Side-chain replacements in an antibody against a DUF3572 protein

The target is a DUF3572 domain-containing protein from Alphaproteobacteria, possibly a single domain of it: MREQGRARDNGPCMVRPDPAPDPETLALMALAYIAGDSDLLERFLALSGLDLEGLKARAQDPNLLGAILDFLLAHEPDLMAFASHSQVLPESIAAARRKLPGAAIID

The starting antibody Fv has a heavy chain (HC) and a light chain (LC), each numbered sequentially: VH: QVQLQQSGAELVKPGASVKLSCKASGYTFTIFYMYWVKQRPGQGLEWIGEIDPKNGETNFNEKFKSKATLTVDKSSSTAYMQLSSLTSEDSAVYYCTRHLFLPYWGQGTLVTVSA VL: DIQMTQSPASLSVSVGETVTITCRASENVIIFLAWYQQKQGKSPQLLVYAGNQLADGVPSRFSGSGSGTQYSLKINSLQSEDFGSYYCQHDLKSPVTFGGGTKLEIK

This is the structural model for those sequences.
């Protein structure tokens, strides 16, 4: 008369991922990651033309924050390592870059 | 491997001067500021000052500005700190450390000022 | 000058407990904040850099949190080797300053 359906129902494992960091926070995390590796930091300073004083003075400058993400986005092994370290998707890093000044315009 | 190797312990008389060394290896010496930290026995950490190895520019904690002189020798990747007009207040362990973000510390140099 | 106010000055706790040490900066230090552990007779050992990044080789029971002017170091399931002194330090601008320290003692 009455049908009893039994769905397999263990419920999903309730992982509540943190929201993706805002673009400025993500760029600061990237800066901390770069600074944790002397070779990576040396390459970034060489490409940007900055010294450490200039880097510290501009740590809240959105243009520098954008350049930090560009540095990682331009080098897939570095991007993937940062993404894994920070537990964020590479796509989220690219999205954050677009929200900071100086991003390339894509039609 | 980043390493900061400091010079050995010093036993000196009041009024004298001492020059401590910190030899850096495992990284490009001129990219990172070198700074010096004082710790008296059983006390906390005090920042003395910093030097930019690229150009020799320094900044000091005002407390130490007349006490300490910081220099570098780029060819040997070595930073130096001279402490002048020593008193018992200068008896401490002195550390060199490389900043930014991920600092590396030398092993420390004990300076004992004793009559 | 940026003052670092660290609390508590000392703690007496048992193995297995969880402790939290706090550090307040008088100005926003962005992410230029580190935590150190110091055992008697040894140089300081880096635990946390950039506010929340765990240094290599540091056990996962240590964690850093905070941003801006308030930062915390948390030690879960305290082990016998964790007793010693702890310091926070900003490195945003000169003069660089340390917190007053926290002495962590066995109860």
């Amino acid at each position: 008369m009455r049908e009893q359906g039994r769905a397999r129902d263990n419920g999903p494992c309730m992982v509540r991922p943190d929201p993706a960091p805002d673009p400025e926070t993500l760029a600061l995390m990237a800066l901390a990651y770069i600074a944790g590796d002397s070779d990576l930091l040396e390459r970034f300073l060489a490409l940007s033309g900055l010294d450490l004083e200039g880097l510290k003075a501009r740590a809240q400058d959105p243009n520098l924050l954008g350049a930090i993400l560009d540095f990682l986005l331009a080098h897939e092994p570095d991007l993937m390592a940062f993404a894994s370290h920070s537990q964020v998707l590479p796509e989220s890093i690219a999205a954050a870059r677009r929200k900071l000044p100086g991003a390339a315009i894509i039609d | 491997q980043v390493q900061l190797q400091q010079s050995g312990a010093e036993l000196v008389k009041p009024g004298a001067s001492v020059k401590l060394s910190c030899k850096a290896s495992g990284y490009t010496f001129t990219i990172f500021y070198m700074y010096w930290v004082k710790q008296r026995p059983g006390q906390g950490l005090e920042w003395i000052g910093e030097i930019d190895p690229k150009n020799g520019e320094t900044n000091f904690n005002e407390k130490f500005k007349s006490k300490a002189t910081l220099t570098v020798d780029k060819s040997s990747s070595t930073a130096y700190m001279q402490l002048s007009s020593l008193t018992s207040e200068d008896s401490a362990v002195y550390y060199c450390t490389r900043h930014l973000f991920l600092p590396y510390w030398g092993q420390g140099t004990l300076v004992t000022v004793s009559a | 000058d940026i003052q670092m106010t660290q609390s508590p000055a000392s703690l007496s706790v048992s193995v297995g407990e969880t402790v939290t040490i706090t550090c307040r900066a008088s100005e926003n230090v962005i992410i230029f904040l580190a935590w150190y552990q110091q055992k008697q007779g040894k140089s300081p050992q880096l635990l946390v850099y950039a506010g929340n990044q765990l240094a290599d080789g540091v056990p996962s029971r240590f964690s850093g949190s905070g941003s801006g002017t308030q930062y915390s170091l948390k030690i879960n399931s305290l082990q016998s080797e964790d007793f010693g002194s702890y310091y926070c330090q900003h490195d945003l601008k000169s003069p660089v300053t340390f917190g007053g320290g926290t002495k962590l003692e066995i109860k």

All structures and effects described here are computed, not measured by experiment.

Once HC H99→M and HC P103→M are in the sequence, predicted affinity is higher. In CDR-H3, H99 only grazes target L52, and P103 has no lasting contact. M99 lies against target L52 and K56, while M103 reaches target G36. Flexible, nonpolar methionine plausibly suits both a leucine surface and the backbone that a glycine leaves exposed. HC Y33 loses its hydrogen bond to target E53, but LC I31 gains contact with target L31 and A32. This mutant becomes the baseline.

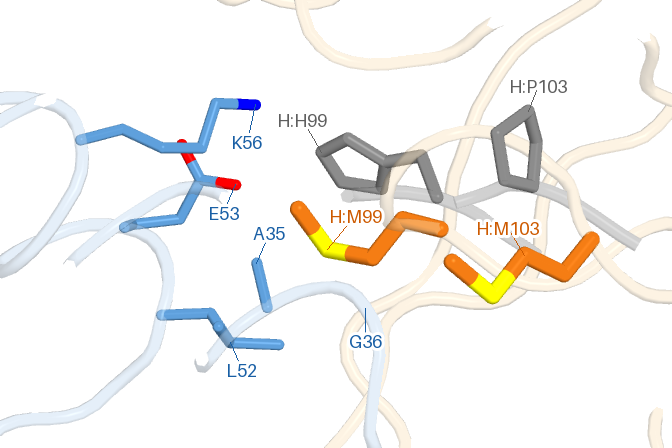
HC H99→M and HC P103→M near target G36, L52 and K56, with old side chains gray, new ones orange and target residues blue. Here and below, any dashes link polar atoms that lie close in one sampled model; the text goes by what most predictions agree on, which may be fewer bonds.

The LC D91→Y mutant is predicted to be a far worse binder than the baseline. In CDR-L3, D91 holds target K56 through a salt bridge and a backbone hydrogen bond. With tyrosine there, no reliable binding arrangement emerges. The likely cause is that the lysine loses its countercharge and meets a bulky ring instead.

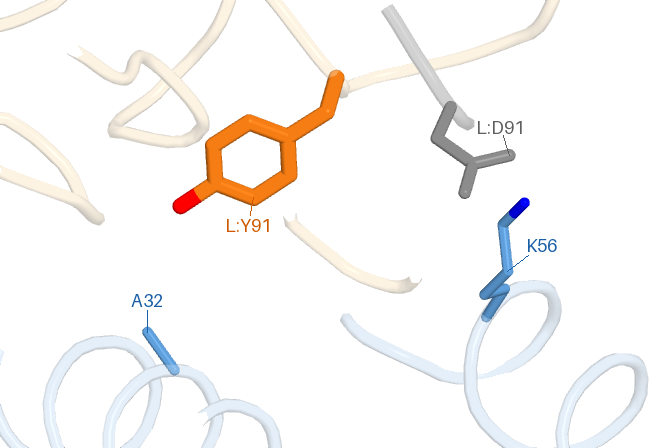
LC D91→Y with target A32 and K56.

Modelling places LC F32→V far below the baseline. This CDR-L1 phenylalanine rests against target K56 and A59, and the mutant cannot be positioned on the target with confidence. An aromatic face is a good partner for a lysine's long side chain, and valine is probably too short to substitute.

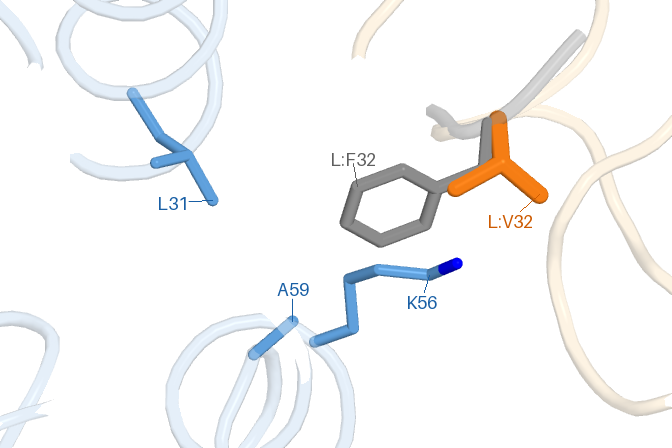
LC F32→V near target L31, K56 and A59, with the mutant overlaid on the baseline's pose.

With HC Y33→D and LC Y49→F in place, affinity is expected to rise. The LC framework ring touches target G36 with or without its hydroxyl. In CDR-H1, Y33 gives up its contact with target E53, and both the new aspartate and HC E50 sit near that negative charge. This would ordinarily be unfavorable, so the contacts do not explain the gain. Both replacements join the baseline.

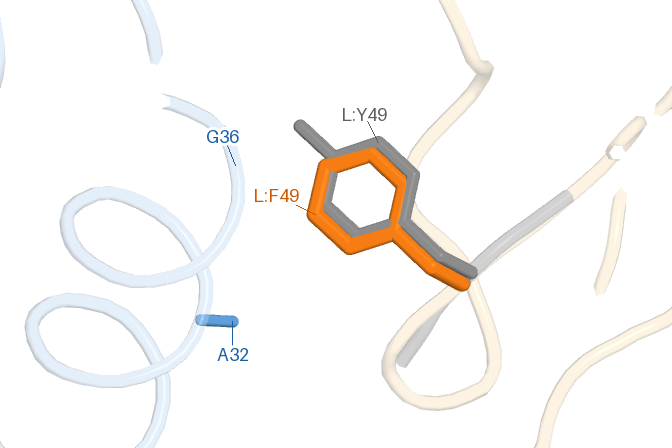
LC Y49→F with target A32 and G36.

The HC F32→I mutant is a worse predicted binder than the baseline. The CDR-H1 ring spans target L41, E42 and L52, whereas isoleucine keeps only L52. New contacts elsewhere, including a hydrogen bond from HC Y35 to target K56, do not compensate. Being hydrophobic is apparently not enough here without the ring's reach.

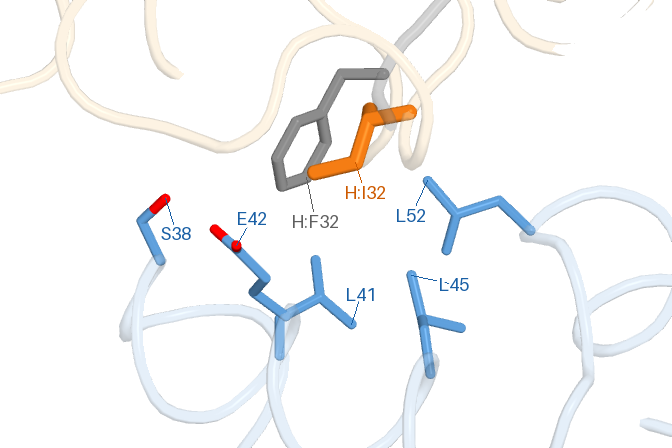
HC F32→I among target L41, E42, L45 and L52.

The calculations put HC M103→P, a return to the starting residue, far below the baseline. The contact with target G36 disappears. HC T28 and F32 also lose interactions with target E42, and HC M99 leaves target L52, although HC L100 and F101 gain contacts. This single reversal shows that M103 matters in its own right, perhaps both by covering G36 and by freeing CDR-H3 from proline's rigidity.

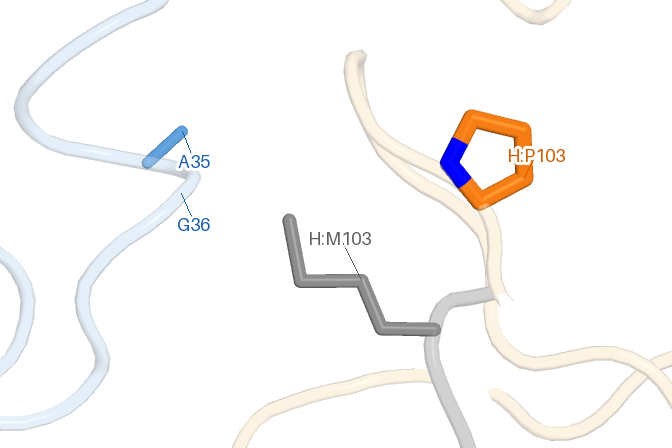
HC M103→P with target A35 and G36.

Once HC D33→S and HC Y35→W are introduced, predicted affinity is much lower. Serine removes a negative charge near target E53 and just brushes target L52, while tryptophan loses Y35's faint contact with target K56. These small changes hardly account for the drop. The larger ring may fit poorly at the edge of CDR-H1, but the two effects cannot be separated.

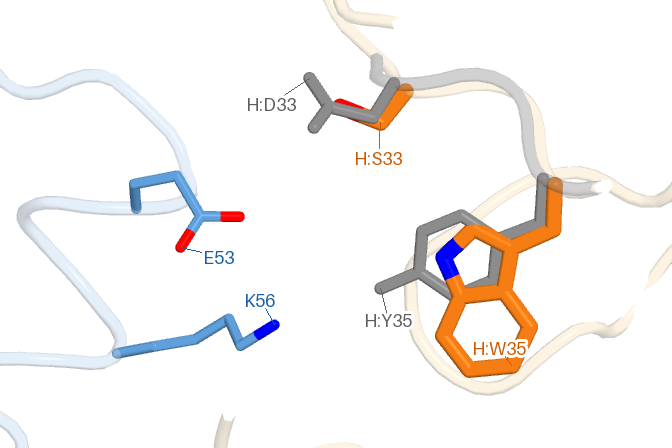
HC D33→S and HC Y35→W with target E53 and K56.

The mutant carrying LC I31→V and LC L92→E is expected to bind far worse than the baseline. In CDR-L1, I31 covers target L28, L31 and A32, a nonpolar helical patch, but V31 meets target Q60 instead. In CDR-L3, E92 trades leucine's slight touch on target K56 for a hydrogen bond to Q60. LC I30 loses target L28 and A59, and HC R98 loses its hydrogen bond to target S38. The antibody seems to shift, with the new polar contact a poor exchange for the lost packing.

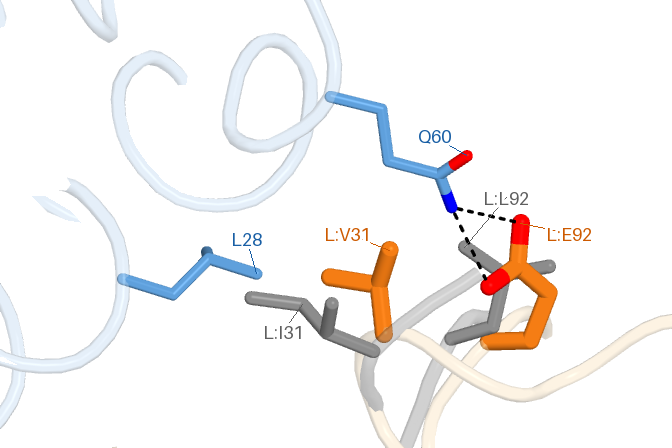
LC I31→V and LC L92→E near target L28 and Q60, with the baseline overlaid on the new pose.

Modelling ranks HC F101→S with LC L92→I far below the baseline. In CDR-H3, F101 lies against target A35, and serine replaces that contact with a hydrogen bond to the alanine's backbone. LC position 92 stays marginal to target K56. HC M103 also leaves target G36, and HC T28 and F32 lose interactions with target E42. Removing the ring is the likelier cause, though it is not tested alone.

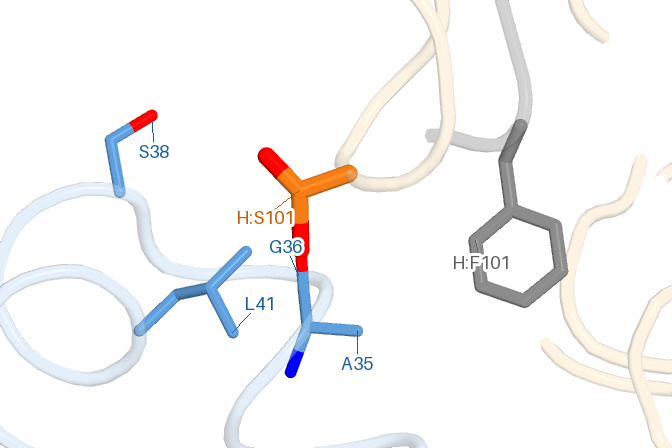
HC F101→S near target A35, G36, S38 and L41, with the baseline overlaid on the new pose.

With HC I31→T and LC L92→Q, predicted affinity is about unchanged. In CDR-H1, isoleucine's packing against target E42 gives way to threonine's light touches on E42, L45 and L52. Glutamine, like leucine, only skims target K56. Both positions appear to tolerate these polar side chains, and the baseline stays as it is.

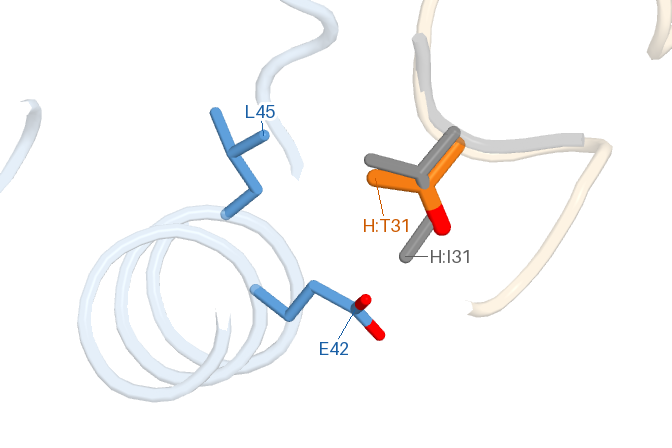
HC I31→T with target E42 and L45.

The HC F32→N mutant is computed to be a worse binder than the baseline. Like isoleucine, asparagine keeps target L52 but loses L41 and E42. HC T28 also loses its backbone hydrogen bond to target E42, and HC M99 parts from target K56. A polar and a nonpolar replacement now fall short in the same way, which points to the ring's size and shape.

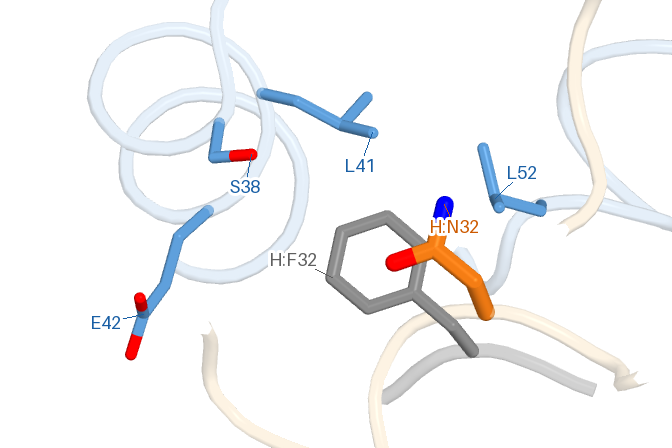
HC F32→N among target S38, L41, E42 and L52.

The prediction for HC M99→G with LC I31→L falls below the baseline. Glycine has no side chain to lay against target L52 and K56. Leucine, although an isomer of isoleucine, only grazes target L28 and loses L31 and A32, suggesting that the branching matters. HC T28 and F32 lose interactions with target E42 as well. Either replacement could be responsible.

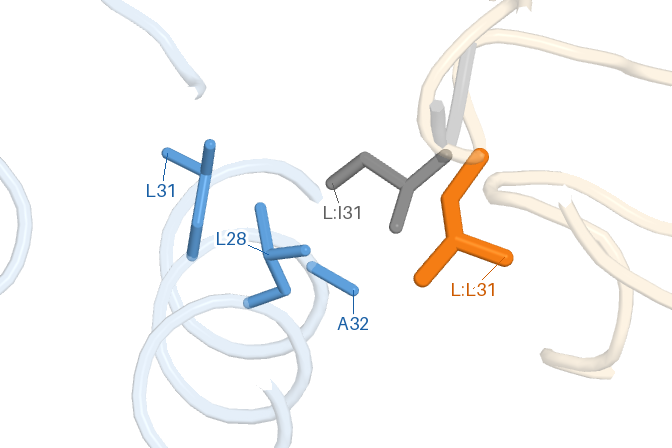
LC I31→L with target L28, L31 and A32.

Once HC L100→M and LC A50→W are in the sequence, expected affinity is far lower. In CDR-H3, L100 lightly touches target A35, L52 and K56, while A50 in CDR-L2 sits against target A32. The mutant yields no trustworthy complex. Two alanines in contact probably leave little room for tryptophan, though the methionine may contribute too.

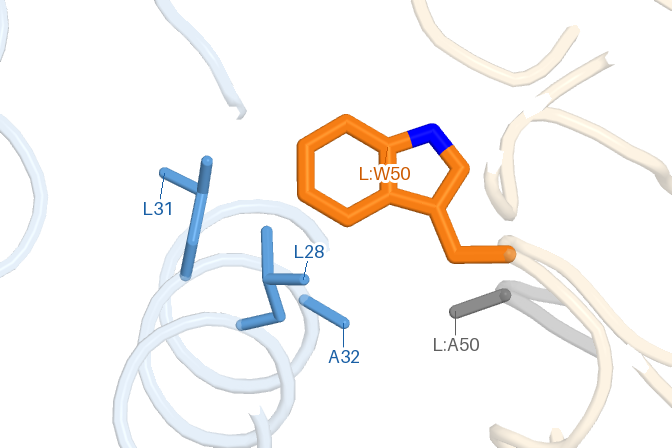
LC A50→W with target L28, L31 and A32.

The HC I31→Y mutant is predicted to be a better binder than the baseline. Tyrosine rests against target E42, as isoleucine does, and HC L100 settles more firmly on target L52. A broad ring with a polar tip may suit the glutamate better than isoleucine or threonine, although the contacts change too little to establish this. The replacement enters the baseline.

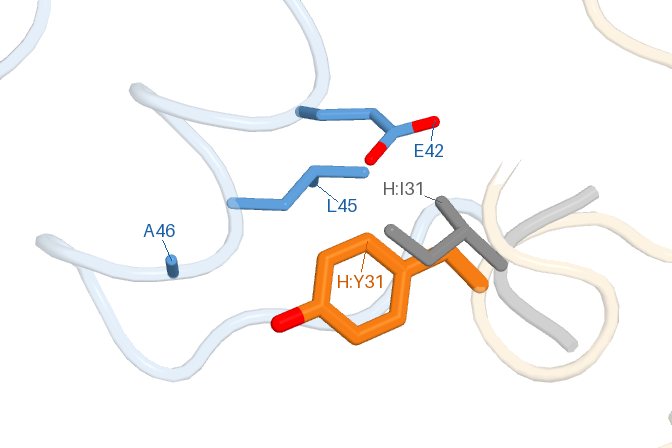
HC I31→Y with target E42, L45 and A46.

Modelling puts HC L100→K with LC I31→V far below the baseline. L100 packs against target L52 and K56, and LC I31 against target L31 and A32, but no dependable pose is found for the mutant. The new lysine would bring a positive charge beside a leucine and another lysine, while valine would cover less of the nonpolar patch. Both are plausible causes.

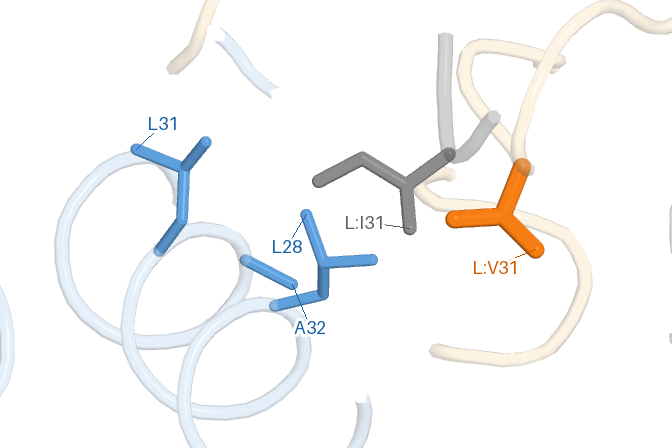
LC I31→V near target L28, L31 and A32, with the mutant overlaid on the baseline's pose.

The best design carries HC I31→Y, Y33→D, H99→M and P103→M, along with LC Y49→F. It is predicted to bind far better than the starting antibody, with a confidently modelled interface: VH: QVQLQQSGAELVKPGASVKLSCKASGYTFTYFDMYWVKQRPGQGLEWIGEIDPKNGETNFNEKFKSKATLTVDKSSSTAYMQLSSLTSEDSAVYYCTRMLFLMYWGQGTLVTVSA VL: DIQMTQSPASLSVSVGETVTITCRASENVIIFLAWYQQKQGKSPQLLVFAGNQLADGVPSRFSGSGSGTQYSLKINSLQSEDFGSYYCQHDLKSPVTFGGGTKLEIK

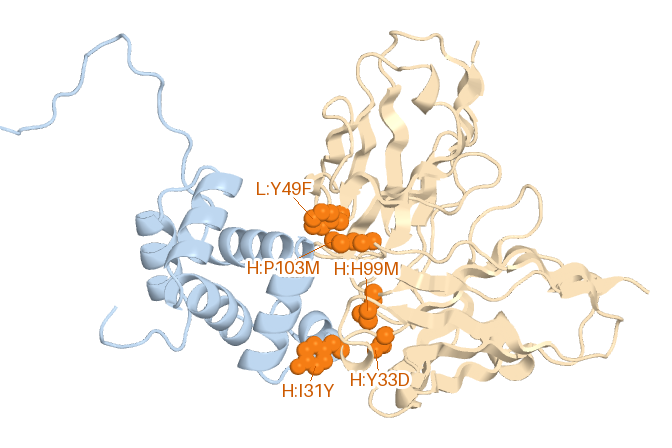
The final complex, with the target pale blue, the antibody pale orange and the side chains that differ from the start as orange spheres.

The predictions favor a binder that surrounds target K56, with an acidic side chain at LC 91, an aromatic ring at LC 32 and nonpolar side chains at HC 99 and 100 that also cover target L52. They favor methionine over proline at HC 103, against target G36. Near target E42, the preference is for rings: tyrosine at HC 31, and phenylalanine at HC 32, where it also reaches target L41 and L52.

On evidence from paired replacements only, the target's nonpolar stretch from L28 to A35 appears best served by isoleucine at LC 31, a small residue at LC 50 and phenylalanine at HC 101. The predictions argue against shrinking the rings at the interface, giving up the salt bridge or trading broad packing for a lone hydrogen bond. Tryptophan at HC 35 or LC 50 and lysine at HC 100 are also suspect, while nearby negative charge at target D51 and E53 seems to be tolerated.